Side-chain replacements in a nanobody directed at the Veg protein

The surface that the binder covers on the Veg protein from Bacillota consists of beta strands and their adjoining loops, where leucines and aromatic rings lie beside serines and charged side chains. The binder is a nanobody (VHH) of 124 residues, with the binding loops CDR1, CDR2 and CDR3. All structures and outcomes described here are computed, and none comes from an experiment.

Target sequence: MREIGQSIVEAKARVQKIVGIPVLVKINGGRGKSSLYHGKVTALFPSIFTVELEGGEKRTFSYSDVHTKNVLFLKSKDSD

Starting nanobody sequence: QVQLVESGGGLVQAGGSLRLSCAASGRTLSRYNMGWFRQAPGKEREFVAAIFRLGDSTYYADSVKGRFTISRDNAKNTVYLQMNSLKPEDTAVYYCAAFRGGILLGNTENAAYWGQGTQVTVSS

In silico complex, binder last:
Amino acid sequence: MREIGQSIVEAKARVQKIVGIPVLVKINGGRGKSSLYHGKVTALFPSIFTVELEGGEKRTFSYSDVHTKNVLFLKSKDSD
Amino acid sequence: QVQLVESGGGLVQAGGSLRLSCAASGRTLSRYNMGWFRQAPGKEREFVAAIFRLGDSTYYADSVKGRFTISRDNAKNTVYLQMNSLKPEDTAVYYCAAFRGGILLGNTENAAYWGQGTQVTVSS
Repeated sequence: MREIGQSIVEAKARVQKIVGIPVLVKINGGRGKSSLYHGKVTALFPSIFTVELEGGEKRTFSYSDVHTKNVLFLKSKDSD
Repeated sequence: QVQLVESGGGLVQAGGSLRLSCAASGRTLSRYNMGWFRQAPGKEREFVAAIFRLGDSTYYADSVKGRFTISRDNAKNTVYLQMNSLKPEDTAVYYCAAFRGGILLGNTENAAYWGQGTQVTVSS
């Protein structure tokens, strides 16, 4: 219970650090499915945040998705 | 309409190097995210490396990280895979693929176009 709250605060802080920065986004689906997109975090809310993917598609994730590694943000080589 | 043709495969001893090329005809590759995949006999096709059109960001499977390098030359409409420190487990047919968006990394593919493949054989 208390460890979950701490983990979510840490996940939120990690997402805040990359707002507006182009990154590679790895989305882990069920049954071993994973996908890789170029995108950026564009909006933050108390429990969720929005990622704009290449091509303009917007996806919404929770901070628990970051904590459980259902979504990962990877350093882009040329993301300046 | 769009053809991707891989070349540069062959037989090489362990520790050796090969450079694969993937040349496109029909359309420019600069509009696509590009990936290399490989398939060994009796195994599922697996992801090797990707290069994204925006910023030329790259991503590698853990099994090849530090040994393989993906690059592209948009003027030549070609993507390369430099393979160094080759191991027998790298033996496979290597395929290049073009993607309009994200790249599926597992055993599911969403490629718009695939090449026909080039054989790489690494002897011990």

Residues are numbered sequentially along each chain, without an antibody scheme, and belong to the binder unless marked as the target's. At the start, N33 in CDR1 forms a hydrogen bond with target E54, and R53 in CDR2 forms a salt bridge with the same glutamate. F52 rests against target L24, L36, Y37 and H38, while CDR3 pairs its backbone with the strand carrying target S34 and L36. Each design is made from the best one so far, the incumbent, and compared with it.

Design 1, G to I at position 101 in CDR3, is expected to be a much weaker binder than the starting nanobody. The glycine has no persistent contact with the target, and the isoleucine variant cannot be placed reliably, so contacts do not explain the result. The replacement is not kept.

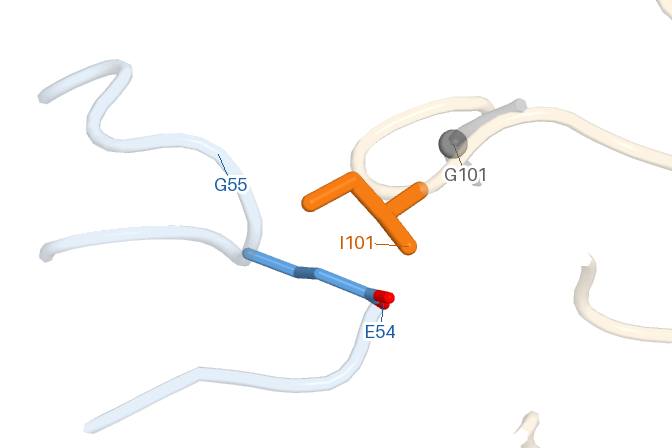
G to I at position 101, overlaid on the earlier pose near target E54 and G55, with the old side chain gray, the new one orange and target residues blue. Each close-up shows one of several predicted models, with close polar atoms joined by dashes; the text goes by what most predictions agree on, which may be fewer bonds.

Design 2 changes G to I at position 102 and is also a far poorer predicted binder. This CDR3 glycine grazes target L36 and Y37, and with isoleucine no dependable binding mode emerges. A bulky, branched side chain may not fit so close to the strand.

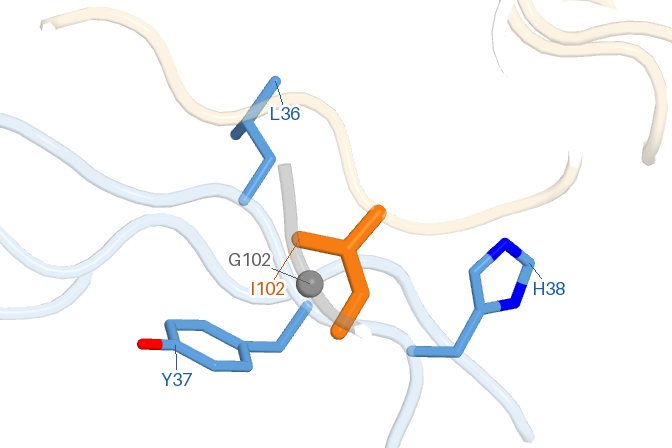
G to I at position 102, beside target L36, Y37 and H38.

In design 3, N to R at position 33 is predicted to be severely damaging. The asparagine donates a hydrogen bond to target E54, whereas the arginine variant has no well-defined position on the target. Although arginine complements the glutamate's charge, it is probably too large for this site.

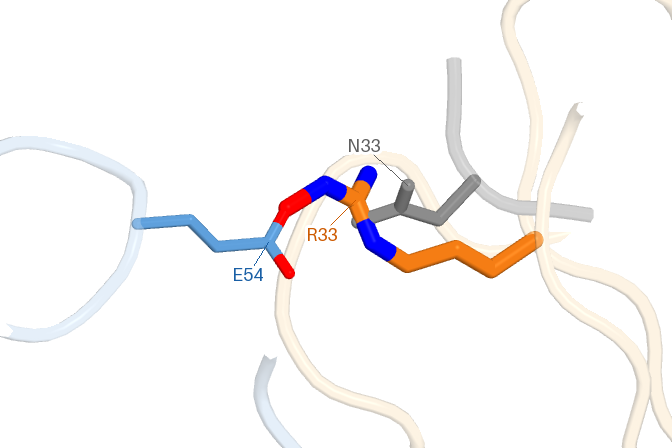
N to R at position 33, with target E54.

Design 4 combines G to S at position 55, D to R at position 56 and I to Y at position 103, and is expected to be a much weaker binder. G55 and D56 in CDR2 have no lasting target contacts, while I103 in CDR3 shares a backbone hydrogen bond with target L36. The new complex is too uncertain to interpret, and the loss cannot be assigned to any one replacement.

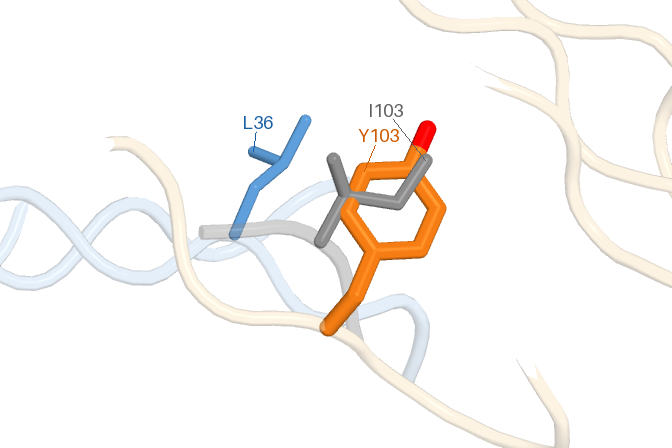
I to Y at position 103, next to target L36.

Design 5 combines R to T at position 31, G to L at position 55 and G to I at position 101, and is a better predicted binder. Position 31 in CDR1 makes no sustained contact before or after. Where the glycines were unengaged, L55 now brushes target P22, H38 and K77, and I101 lies against target Y37 and E54. S57 also gains a hydrogen bond to target H38 and a contact with target S76. The added nonpolar surface plausibly helps, but I101 alone is damaging in design 1, so its effect appears to depend on the accompanying replacements. This design becomes the incumbent.

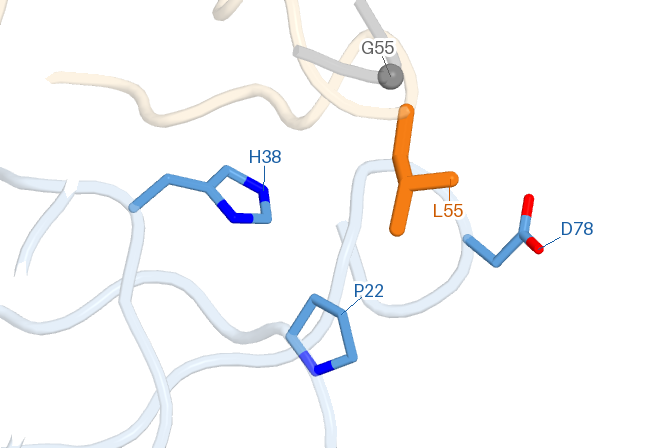
G to L at position 55, near target P22, H38 and D78.

Design 6, with L to N at position 54, Y to L at position 59 and G to D at position 106, is a far poorer predicted binder. In the incumbent, L54 touches target H38 and hydrogen-bonds to it through the backbone, Y59 covers target K26, L36 and L74, and G106 skims target S34. The variant yields no trustworthy complex. Lost packing in CDR2 or the new charge in CDR3 could be responsible.

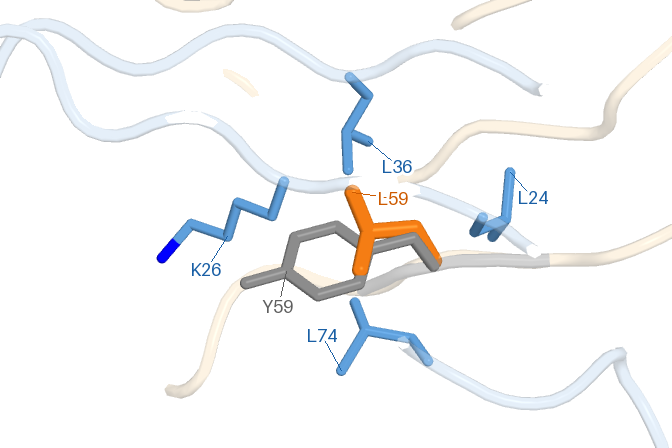
Y to L at position 59, overlaid on the earlier pose with target L24, K26, L36 and L74.

In design 7, R to Y at position 53 is predicted to be highly damaging. The arginine forms the salt bridge with target E54, and the tyrosine variant finds no convincing placement. A neutral ring cannot reproduce that charge pairing, which is the likely cause.

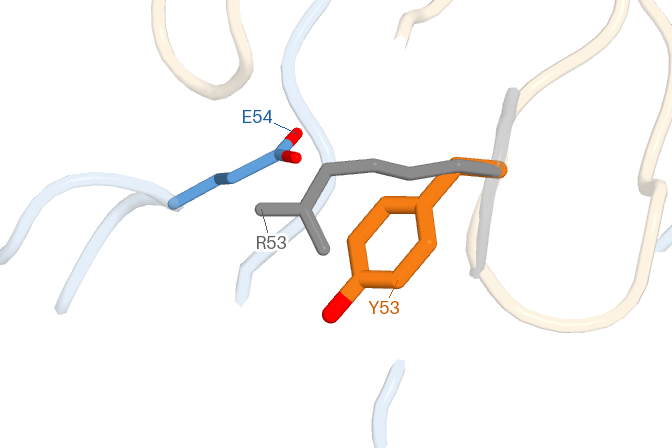
R to Y at position 53, overlaid on the earlier pose with target E54.

Design 8 changes Y to S at position 59 and is expected to be a much weaker binder. The tyrosine spans target K26, L36 and L74, and with serine the bound arrangement becomes uncertain. A small polar side chain presumably leaves this largely nonpolar patch uncovered.

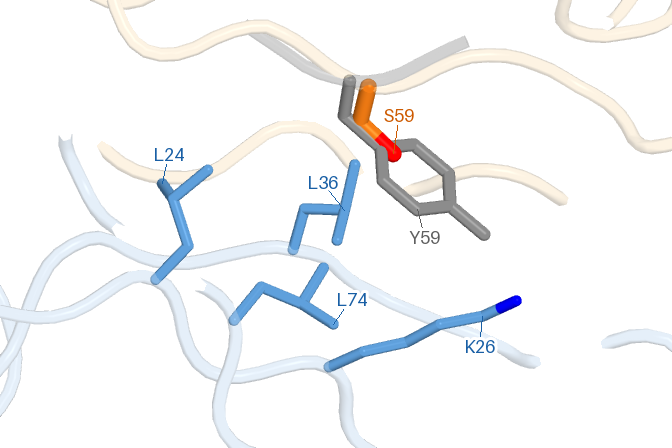
Y to S at position 59, facing target L24, K26, L36 and L74.

Design 9, L to G at position 105 in CDR3, is a much poorer predicted binder. The leucine sits against target S34 and shares a backbone hydrogen bond with it, while the glycine variant has no reliable placement. Glycine could still form that bond, so lost side-chain packing or a more flexible loop is the likelier explanation.

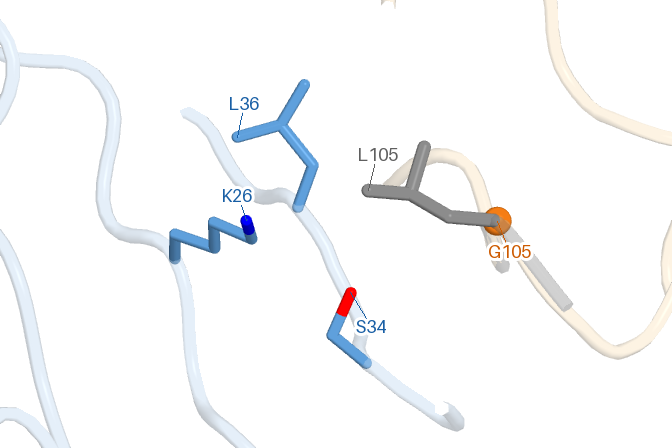
L to G at position 105, with target K26, S34 and L36.

Design 10 brings together N to Y at position 33, L to K at position 55 and Y to F at position 59, a set predicted to be severely damaging. It alters the hydrogen-bond partner of target E54, the light contact near target P22, and the ring over target K26, L36 and L74. No credible complex results, and the combination does not reveal whether phenylalanine alone would be tolerated.

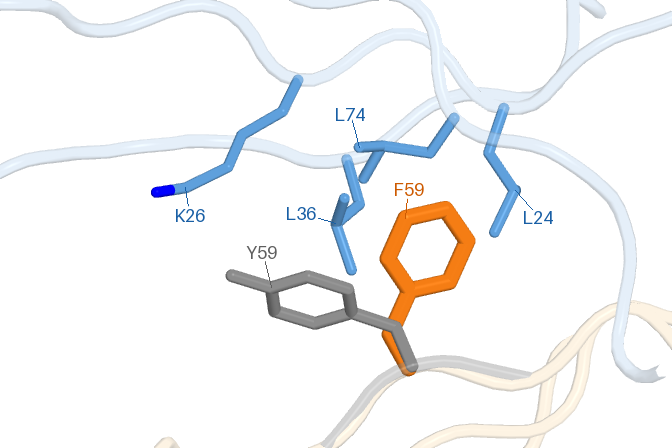
Y to F at position 59, overlaid on the earlier pose with target L24, K26, L36 and L74.

Design 11, I to L at position 103, is expected to be a weaker binder. Leucine preserves the backbone hydrogen bond with target L36. Elsewhere, the G102 backbone gains a hydrogen bond to target E54, but F52 loses its contact with target Y37. Isoleucine branches next to the backbone and favors extended conformations, so it may hold this part of CDR3 in a more suitable shape. Design 5 remains the incumbent.

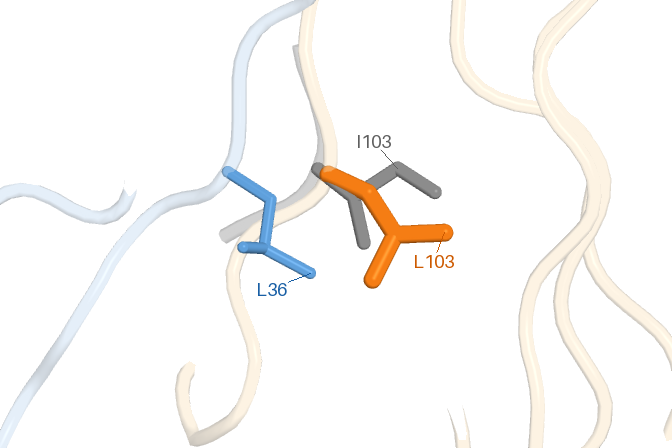
I to L at position 103, alongside target L36.

In design 12, L to I at position 54 is predicted to be advantageous. Isoleucine retains both the backbone hydrogen bond and the packing with target H38, and also reaches target E54. The neighboring R53 now packs against that glutamate as well. Because leucine and isoleucine are isomers, the gain probably reflects a better match of shape. The replacement is carried forward in the new incumbent.

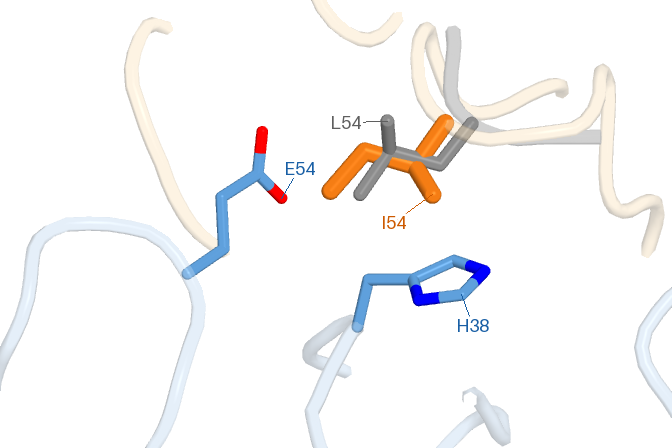
L to I at position 54, with target H38 and E54.

Design 13 changes Y to H at position 59 and is a far poorer predicted binder. Histidine still meets target L36 and L74 but no longer reaches target K26. R53 and I54 also lose their packing against target E54, although I101 picks up contact there. As with serine, a smaller and more polar residue seems to cover this patch less well than tyrosine.

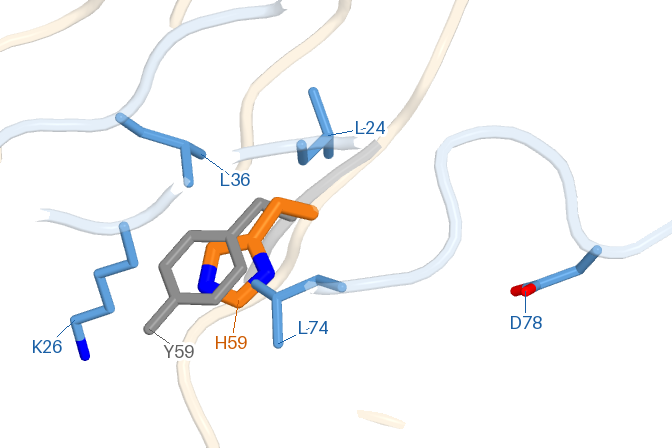
Y to H at position 59, among target L24, K26, L36, L74 and D78.

In design 14, G to I at position 106 is predicted to be strongly damaging. The glycine makes only glancing contact with target S34, and the variant cannot be positioned with confidence. That contact explains little, though the loop may need the compactness or backbone freedom of glycine here.

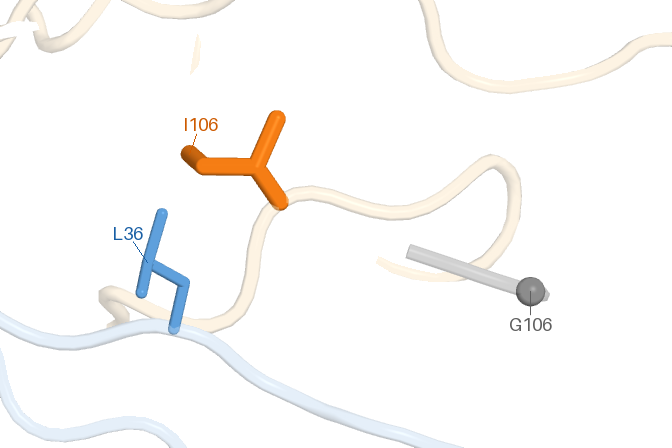
G to I at position 106, overlaid on the earlier pose near target L36.

Design 15 carries N to Y at position 33 alone and is expected to be a much weaker binder. The amide that bonds to target E54 is removed, and no clear binding mode remains. Together with the arginine result, this suggests that the site suits a short polar side chain.

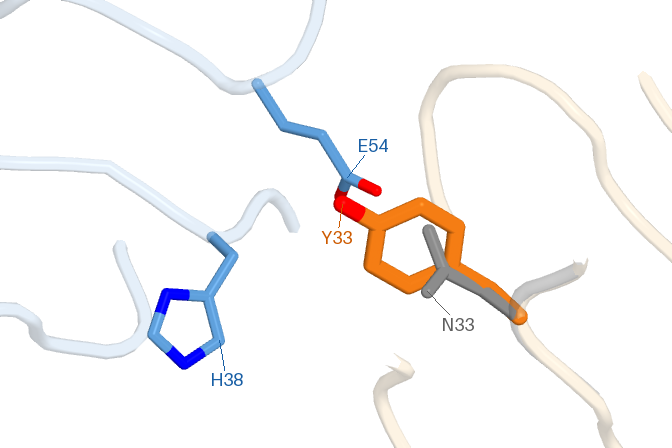
N to Y at position 33, overlaid on the earlier pose with target H38 and E54.

Design 16, with L to G at position 55, D to G at position 56 and L to G at position 105, is a far poorer predicted binder. In the incumbent, L55 leans on target P22, D56 lightly touches target S76 and K77, and L105 engages target S34. The variant's placement is unresolved. Glycine at 105 is already damaging by itself in design 9, so the effect of the CDR2 replacements is unknown.

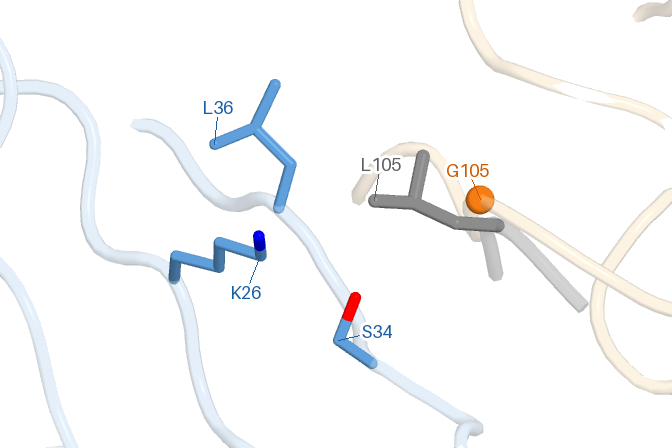
L to G at position 105, near target K26, S34 and L36.

Design 17, with G to A at position 102, L to A at position 104 and L to I at position 105, is expected to be a stronger binder. A102 settles against target Y37, which the glycine only grazed. A104 gives up the leucine's packing on target S35 and keeps only faint contact with target S34 and S35. I105 retains the packing and backbone bond with target S34 and extends to target K26 and L36.

Further along CDR3, G106 gains a backbone hydrogen bond with target S34, and N107 bonds to the backbone of target R31. I101 regains packing against target E54, while R53 loses its packing there but keeps the salt bridge. The loop appears to pair more extensively with the target strand, although no single replacement can be credited. This design becomes the incumbent.

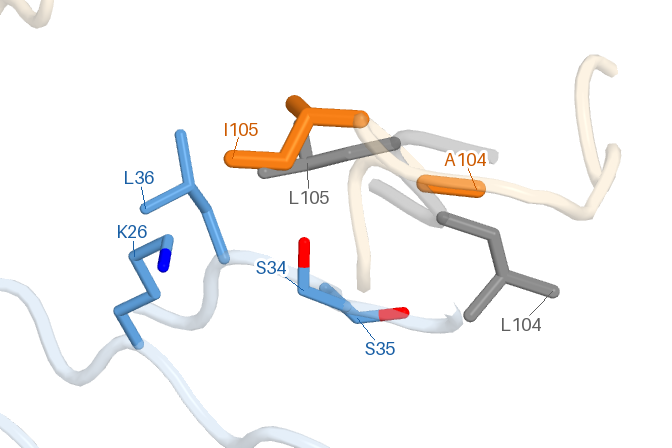
L to I at position 105 and L to A at position 104, with target K26, S34, S35 and L36.

Design 18 combines R to K at position 53, I to V at position 54 and Y to V at position 59, and is a much poorer predicted binder. The incumbent residues supply the salt bridge to target E54, packing against target H38 and E54, and cover for target L36 and L74, respectively. The variant gives no dependable complex. Each new side chain is shorter, so CDR2 may lose reach even though lysine preserves the charge.

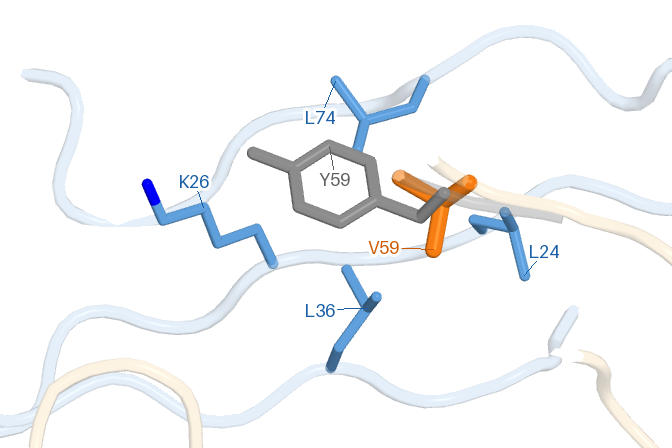
Y to V at position 59, opposite target L24, K26, L36 and L74.

In design 19, I to V at position 54, T to Y at position 58 and A to Y at position 102 are together predicted to be severely damaging. Beforehand, I54 contacts target H38 and E54, T58 in CDR2 shares a backbone hydrogen bond with target D78, and A102 abuts target Y37. The new contacts cannot be established. Crowding at 102 would agree with design 2, but the other replacements may contribute, and none is kept.

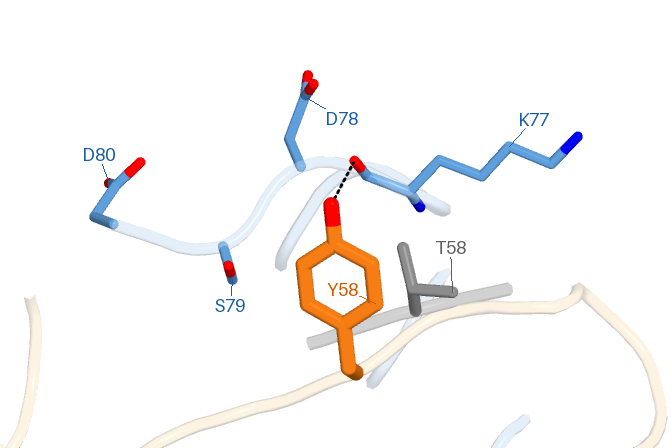
T to Y at position 58, beside target K77, D78, S79 and D80.

The best design overall is design 17, a far better predicted binder than the starting nanobody, with an interface modelled at moderate confidence. It accumulates the replacements of designs 5, 12 and 17, which give T31, I54, L55, I101, A102, A104 and I105.

Final nanobody sequence: QVQLVESGGGLVQAGGSLRLSCAASGRTLSTYNMGWFRQAPGKEREFVAAIFRILDSTYYADSVKGRFTISRDNAKNTVYLQMNSLKPEDTAVYYCAAFRIAIAIGNTENAAYWGQGTQVTVSS

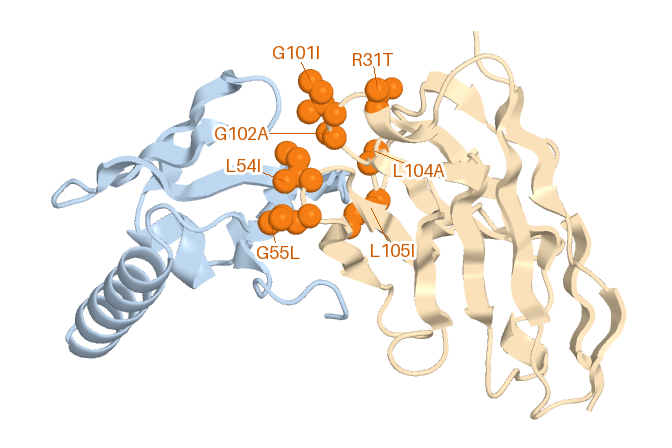
The whole final complex, with the target pale blue, the binder pale orange and the side chains that differ from the start as orange spheres.

Against this target, the predictions favor a binder that combines polar recognition of target E54 with nonpolar cover of the neighboring strands. The glutamate is best served by a short hydrogen-bond donor, N33, and a long positive side chain, R53, with the branched I54 packed against it and target H38. Large aromatic residues, F52 and Y59, cover the patch around target L36, although F52 is never varied. S57 and the T58 backbone add hydrogen bonds to target H38 and D78.

In CDR3, the predictions favor backbone pairing with target S34 and L36, with isoleucine at 103 and 105 and small residues at 102 and 106. The nonpolar L55 and I101, like A102, A104 and I105, are supported only in combination. The changes to avoid are bulky residues at 33, 102 or 106, loss of the charge at 53, smaller polar residues at 59, leucine at 103, glycine at 105, and isoleucine at 101 without its accompanying replacements.